How can a nanobody grip a largely helical surface where greasy leucines and isoleucines lie among glutamines and charged side chains? It has to cover the nonpolar patches without leaving the polar groups around them short of partners. The target here is large ribosomal subunit protein bL9.

Target sequence: MKVILTSDVKPLGNRGALVDVKDGYAHNYLLPQKLAVVATPGAMKQLEQQQNAKKRKQAEEVANAQDIATQLEQITIRVAAKAGGNGRLFGTVTNTQVADALQEQLNVTIDRHKIEMKDGIKALGTYPVEIRLGNNIVAKSAVQVVALK

Starting nanobody: EVQLLESGGGEVQPGGSLRLSCAASGFTISDYLMSWYRQAPGKQREWVSTIIRVGDTYYAESVKGRFTISRDNAKNTLYLQMSSLRAEDTAVYYCAKFNGTITLNSPPSRLGLYWGQGTLVTVKP

Backbone model:
């Protein structure tokens, strides 16, 4: 018989899984223990609708992340820093400075922990930066470090 | 309600010029990243130009030196000045607004990317 798990049941599956089990196992263990419910035609249809809605939401999130990545990849983010006459910085450029620049220049709020750069940016110039947008989507943008005047 | 209304499209001879406008309502245009996109028949929509909050401008290589993005904040209007037009510039042109907030597990929804209805630019052979 088919049942929908209401708890994680090894090795059958996780909560919400539709599984086919022997009737005795369902009647003597899964149903009495409230580890599953009978997969009625109504329950199966509802499960299918929930799975389809989840897939649509996931697809929308991926498409949105891709659109954002495309926009960020068109832009060079400028960060002003104090530098000596040879173009070396007195400190390093941090992901907090890049997050602040994104907010100031674009009105885009991004958690600084989503911003990845090579350590040791210590000179003026243009450097790659990666911005993690979720769903394995990464925007490959650039930071231009310019002299603070 | 956010609205974007493109205008200024039409037919033009090769080498000609057009100025596209995008009247915005429901938000202040200078506070956001604003872009022009275009879509030729049978092709995917492609990025043309972007102006960011602080006024810096960016262009696709195919239009660099020929197109100029600008905005009039008093009129809340985005512009695309197109010159030296070519047959390959024939497309529907779209104004786009980005309103992005990106957190750990909640990227901006597609509803945060707003598009106008488009305006057709035809460059005669």
């Amino acid at each position: 018989m088919k049942v929908i798990l209401t708890s994680d049941v090894k090795p059958l599956g996780n909560r919400g899984a539709l599984v086919d089990v022997k009737d005795g196992y369902a009647h003597n263990y899964l149903l009495p223990q409230k580890l599953a419910v009978v997969a009625t035609p109504g329950a199966m249809k509802q499960l299918e609708q929930q799975q389809n809605a989840k897939k649509r939401k996931q697809a929308e999130e991926v498409a949105n992340a891709q659109d954002i990545a495309t926009q960020l990849e068109q832009i060079t983010i400028r960060v002003a820093a104090k530098a000596g006459g040879n173009g070396r910085l007195f400190g390093t450029v941090t992901n907090t400075q890049v997050a602040d620049a994104l907010q100031e220049q674009l009105n885009v709020t991004i958690d600084r922990h989503k911003i990845e750069m090579k350590d040791g940016i210590k000179a003026l110039g243009t450097y790659p930066v990666e911005i993690r947008l979720g769903n394995n989507i990464v925007a490959k943008s650039a930071v231009q470090v310019v002299a603070l005047k | 309600e956010v609205q974007l209304l493109e205008s200024g499209g039409g037919e033009v001879q090769p080498g000609g010029s057009l100025r596209l406008s995008c009247a915005a309502s429901g938000f202040t245009i200078s506070d956001y990243l604003m872009s022009w996109y275009r879509q030729a028949p049978g092709k995917q929509r492609e990025w043309v130009s972007t102006i960011i909050r602080v006024g810096d401008t960016y262009y696709a290589e195919s239009v660099k030196g020929r197109f100029t993005i600008s905005r009039d904040n008093a009129k809340n209007t985005l512009y695309l000045q197109m010159s030296s037009l070519r047959a390959e510039d024939t497309a529907v042109y779209y104004c786009a607004k980005f309103n992005g907030t990106i957190t750990l597990n909640s990227p901006p929804s597609r509803l945060g990317l707003y598009w106008g209805q488009g305006t057709l630019v035809t460059v005669k052979p």

All structures and outcomes are computed, so each verdict describes the quality of a predicted interface that no experiment has tested. Each design makes one swap in the template, the best binder so far. Residues are numbered sequentially along each chain, not by an antibody scheme.

What does p.Leu104Phe do in CDR3?

Prediction: The modelled interface is about as good as before. Leu104 only grazes the target's Asp111 and Lys114, whereas Phe104 rests against Asp111 and His113 and hydrogen-bonds to Asp111 through its backbone. The added contacts bring no clear benefit, and the template stays.

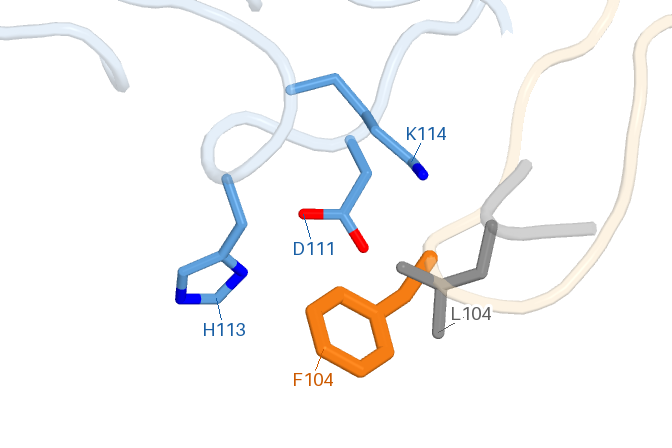
The p.Leu104Phe swap, with the old side chain gray, the new one orange, and target Asp111, His113 and Lys114 blue. In every panel, a dashed line is a polar contact in that particular model; the text goes by what most predictions agree on, which may be fewer bonds.

How does p.Asp56Asn fare in CDR2?

Prediction: It gives a predicted loss and is dropped. Asp56 forms a salt bridge with target Arg78, but the neutral amide finds no steady partner. Binder Tyr58 also loses its hydrogen bond to the backbone of target Thr76. Since Asp and Asn are similar in shape, charge probably makes the difference.

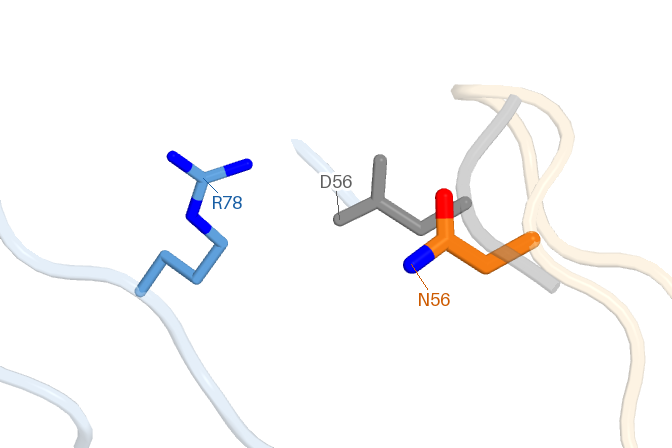
The p.Asp56Asn swap beside target Arg78.

What follows from p.Phe98Ser in CDR3?

Prediction: The modelled interface deteriorates sharply, so the template stands. Phe98 lies against target Ile68, Gln71 and Val108, while serine hardly reaches Gln71, and binder Tyr37 loses its hydrogen bond to that glutamine. A small polar side chain presumably leaves the nonpolar patch uncovered.

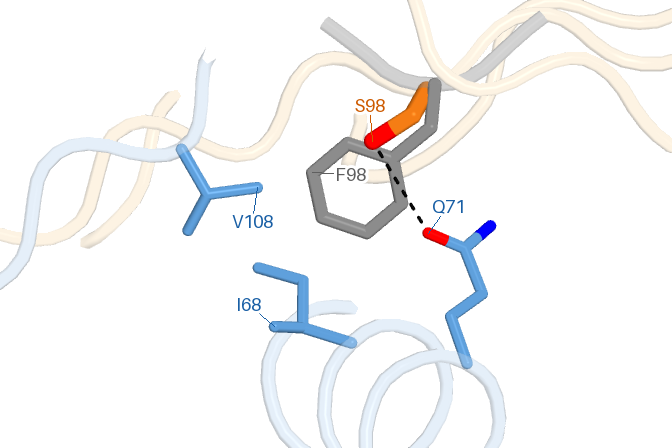
The p.Phe98Ser swap with target Ile68, Gln71 and Val108.

What follows from p.Phe98Leu at the same position?

Prediction: The modelled interface improves, and this design becomes the template. Leucine keeps the ring's contacts with target Ile68 and Val108 but not Gln71, which gains a hydrogen bond with binder Thr50. Binder Val54 loses its backbone bond to target Gln105. Leucine may cover the nonpolar patch while leaving Gln71 more room for polar partners.

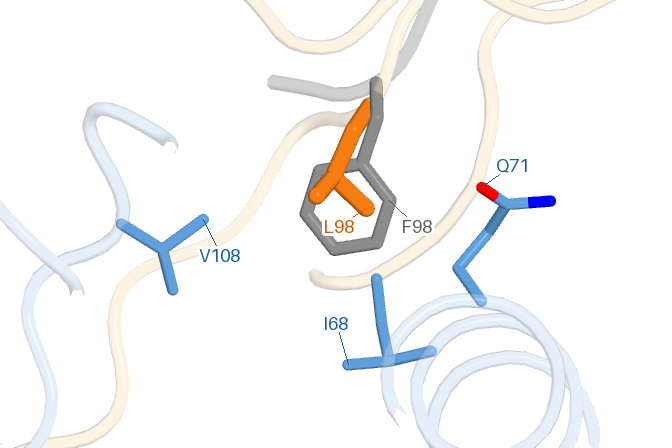
The p.Phe98Leu swap with target Ile68, Gln71 and Val108.

How does the model respond to p.Ile102Leu in CDR3?

Prediction: There is a predicted gain, and Leu102 joins Leu98 in the template. Both isomers pair their backbone with target Thr109 and Asp111 and touch Lys114 and Leu133. Leucine also reaches target Ile110, as binder Leu111 now does, although Leu98 slips off target Ile68. Moving the side chain's branch outward seems to improve the fit around Ile110.

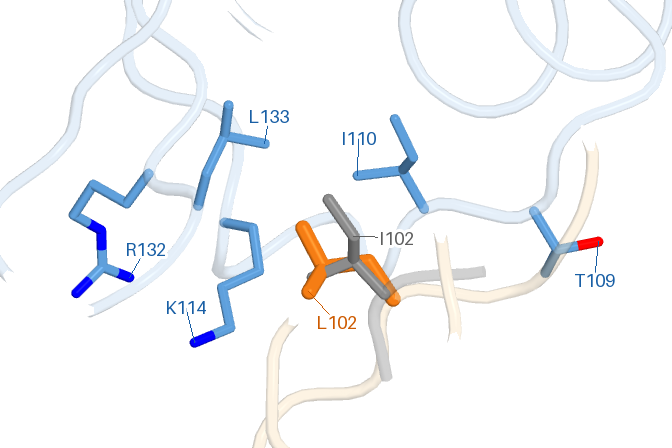
The p.Ile102Leu swap among target Thr109, Ile110, Lys114, Arg132 and Leu133.

What is the effect of p.Val54Leu in CDR2?

Prediction: The modelled interaction gets weaker, and valine stays. Either residue leans on target Gln105, so the local contacts do not explain the result. The loss of the hydrogen bond from binder Tyr58 to the target's Thr76 backbone may contribute.

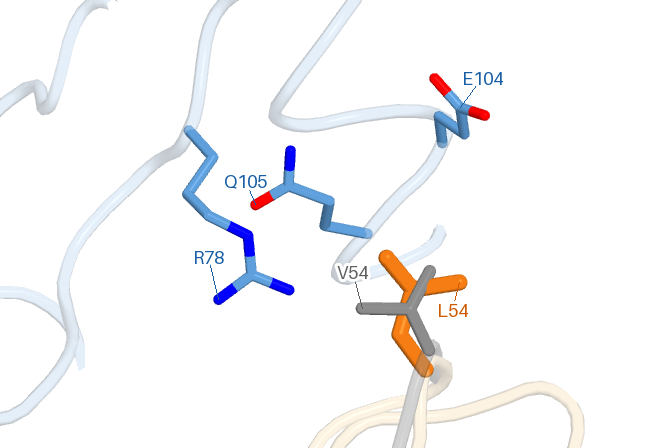
The p.Val54Leu swap with target Arg78, Glu104 and Gln105.

Where does p.Ile52Leu in CDR2 leave the design?

Prediction: By the model, it is about as likely to bind, and the template keeps isoleucine. Leucine retains the contact with target Leu106 and adds Ile75, while binder Arg53 stops resting against target Gln105. These changes may cancel.

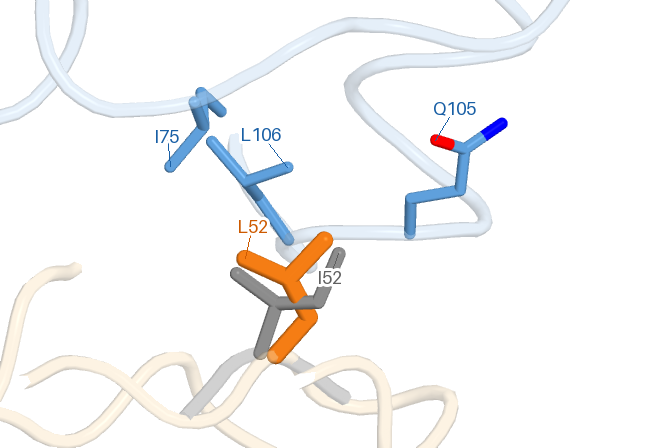
The p.Ile52Leu swap near target Ile75, Gln105 and Leu106.

What happens with p.Gly112Ile in CDR3?

Prediction: The modelled interface holds level, and the swap is not carried forward. Like glycine, isoleucine only brushes target Asn64 and Ile68, so its bulk apparently finds little to cover. Elsewhere, binder Tyr37 and Trp47 gain contacts as Leu33, Thr50 and Arg53 give some up.

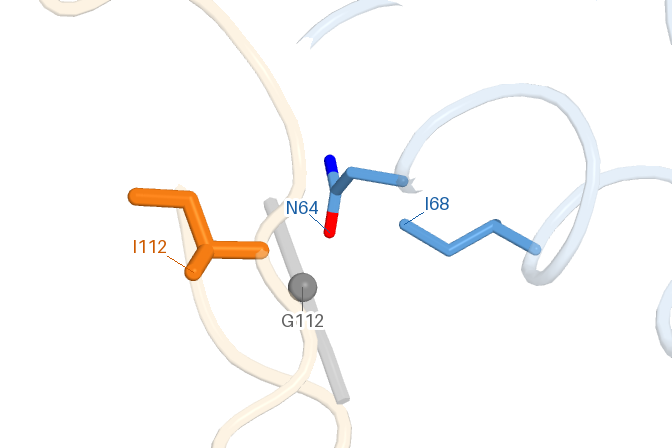
The p.Gly112Ile swap near target Asn64 and Ile68.

How does p.Leu102Trp fare in CDR3?

Prediction: A large predicted loss leaves the template unchanged. Tryptophan keeps target Ile110 and the backbone bond to Thr109, but trades Lys114 and Leu133 for Ile68 and Val108 and loses the backbone bond to Asp111. Binder Leu111 also leaves target Val108 and Ile110. The indole is probably too bulky for the loop to sit as it does with leucine or isoleucine.

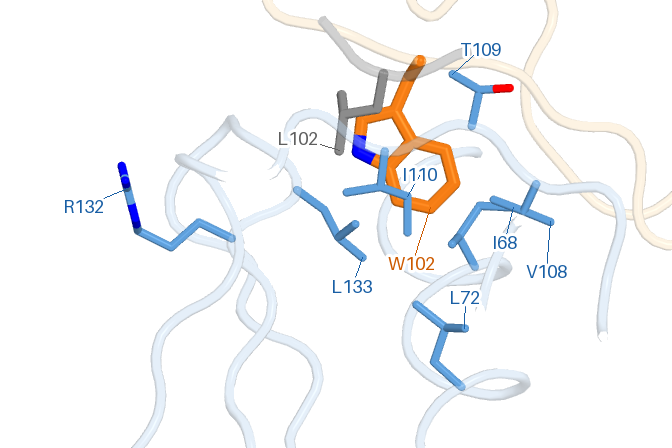
The p.Leu102Trp swap amid target residues including Ile68, Val108, Thr109, Ile110 and Leu133.

What does p.Leu98Ile do in CDR3?

Prediction: The design is less likely to bind, by the model, so leucine remains. Isoleucine touches target Ile68 instead of Val108, and binder Leu111 loses its hold on target Val108 and Ile110. Hydrophobicity alone appears insufficient here: leucine's shape seems to fit better than a ring or a branch next to the backbone.

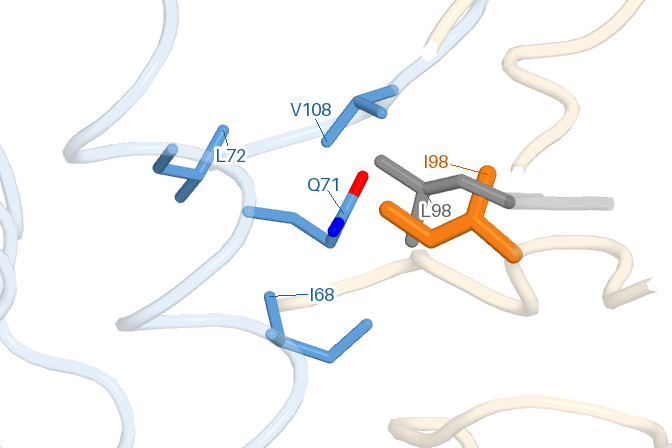
The p.Leu98Ile swap with target Ile68, Gln71, Leu72 and Val108.

What comes of p.Arg53Leu in CDR2?

Prediction: The modelled interaction gets much weaker, and arginine is kept. Leucine preserves the backbone bond to target Gln105 and the contacts with Gln105 and Leu106, even adding Asn107. It cannot replace arginine's hydrogen bonds to the backbone of target Gln103 and Glu104. Carbonyls near the end of a helix suit a positively charged donor, which may explain the preference.

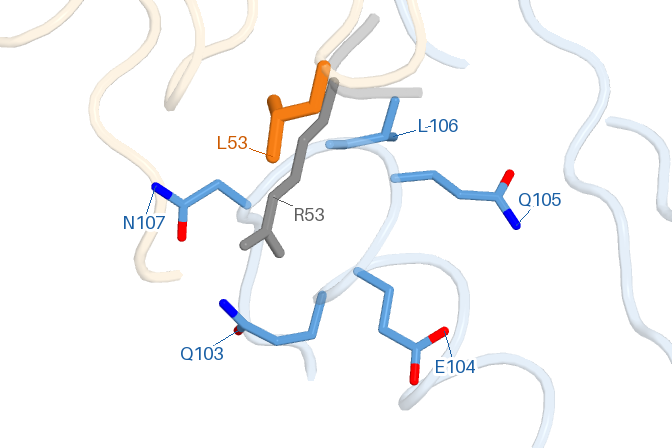
The p.Arg53Leu swap beside target Gln103 through Asn107.

How does the model respond to p.Ile52Gln in CDR2?

Prediction: The predicted loss is large, and the swap is discarded. Glutamine still touches target Leu106 and adds a hydrogen bond to the Thr76 backbone, but binder Arg53 loses its bond to target Gln103. Since leucine is tolerated here, the likely cost is placing a polar amide against a nonpolar surface.

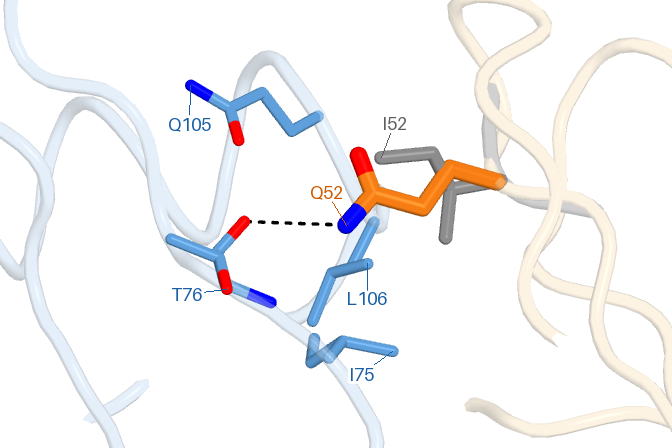
The p.Ile52Gln swap with target Ile75, Thr76, Gln105 and Leu106.

What is the effect of p.Gly100Asp in CDR3?

Prediction: The modelled interface deteriorates greatly, so glycine stays. Gly100 pairs its backbone with target Thr109, whereas aspartate loses that bond and merely skims Asn107. The backbone bond between binder Leu102 and target Asp111 also disappears. The loop may need glycine's small size or flexibility to lie along the target.

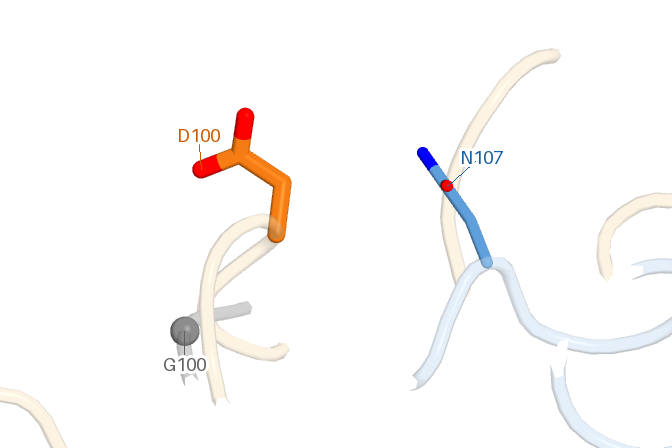
The p.Gly100Asp swap near target Asn107, with the old binder laid onto the new pose.

What happens with p.Leu113Glu in CDR3?

Prediction: The model makes this design far less likely to bind, and it is set aside. Leucine lies against target Asp67, while glutamate loses that contact and sits close to target Glu60. Repulsion between like charges is a plausible cause.

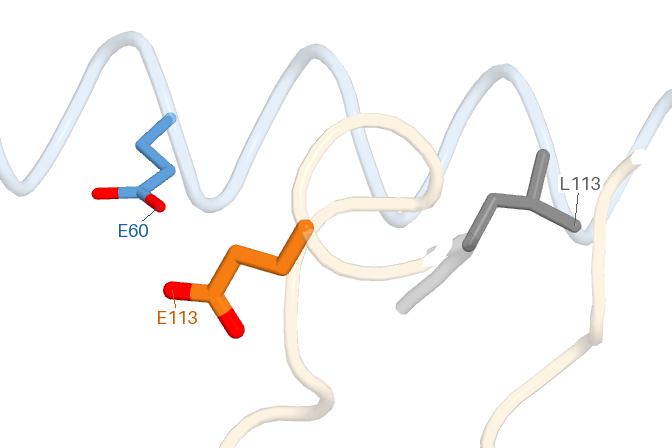
The p.Leu113Glu swap near target Glu60, with the old binder laid onto the new pose.

Where does p.Leu33Ile in CDR1 leave the design?

Prediction: It suffers a large predicted loss, and the template keeps leucine. Leu33 spans target Gln71 and Leu106, but isoleucine reaches only Leu106. Binder Tyr58 loses its bond to target Thr76, and binder Leu98 parts from target Val108. The altered branching may shift how the whole binding face sits.

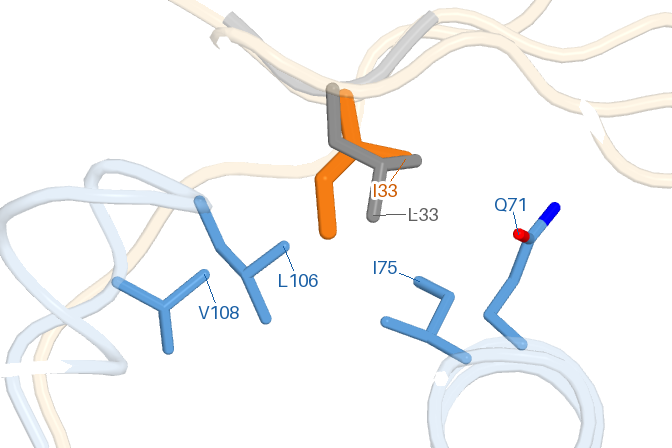
The p.Leu33Ile swap with target Gln71, Ile75, Leu106 and Val108.

The best design overall carries p.Phe98Leu/p.Ile102Leu. It shows a large predicted gain over the starting nanobody, and its interface is modelled with confidence.

Final sequence: EVQLLESGGGEVQPGGSLRLSCAASGFTISDYLMSWYRQAPGKQREWVSTIIRVGDTYYAESVKGRFTISRDNAKNTLYLQMSSLRAEDTAVYYCAKLNGTLTLNSPPSRLGLYWGQGTLVTVKP

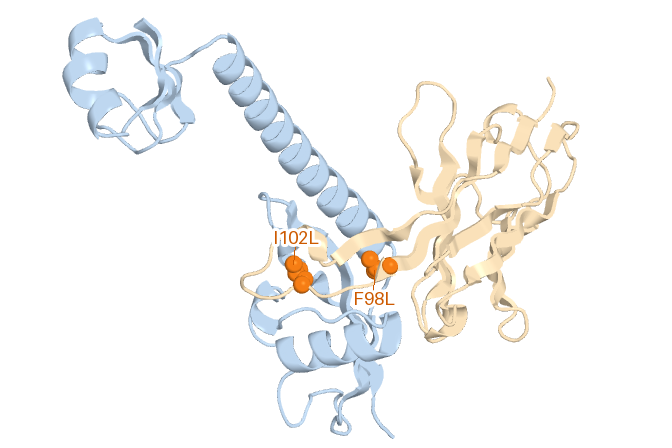
The final complex, with the target pale blue, the binder pale orange, and binder Leu98 and Leu102 as orange spheres.

What, then, does this target want from a binder? The predictions favor medium-sized nonpolar side chains of a particular shape. That means leucine at binder position 98 against target Val108, at 102 against Ile110 and Leu133, and at 33 across Gln71 and Leu106. Binder Leu111 helps cover the nonpolar patch, and position 52 accepts isoleucine or leucine.

Around this core, they favor matched polar partners: binder Asp56 for target Arg78, binder Arg53 for the backbone of target Gln103 and Glu104, and binder Gly100 for backbone pairing with target Thr109. The binder's Ser35, Tyr37 and Thr50 supply hydrogen bonds to target Gln71.

They disfavor serine at binder position 98, glutamine at 52, tryptophan at 102, leucine at 53 or 54, asparagine at 56, and acidic side chains at 100 or 113. Even isoleucine in place of leucine brings a predicted loss at 33, 98 and 102, while extra bulk at 104 or 112 makes little difference.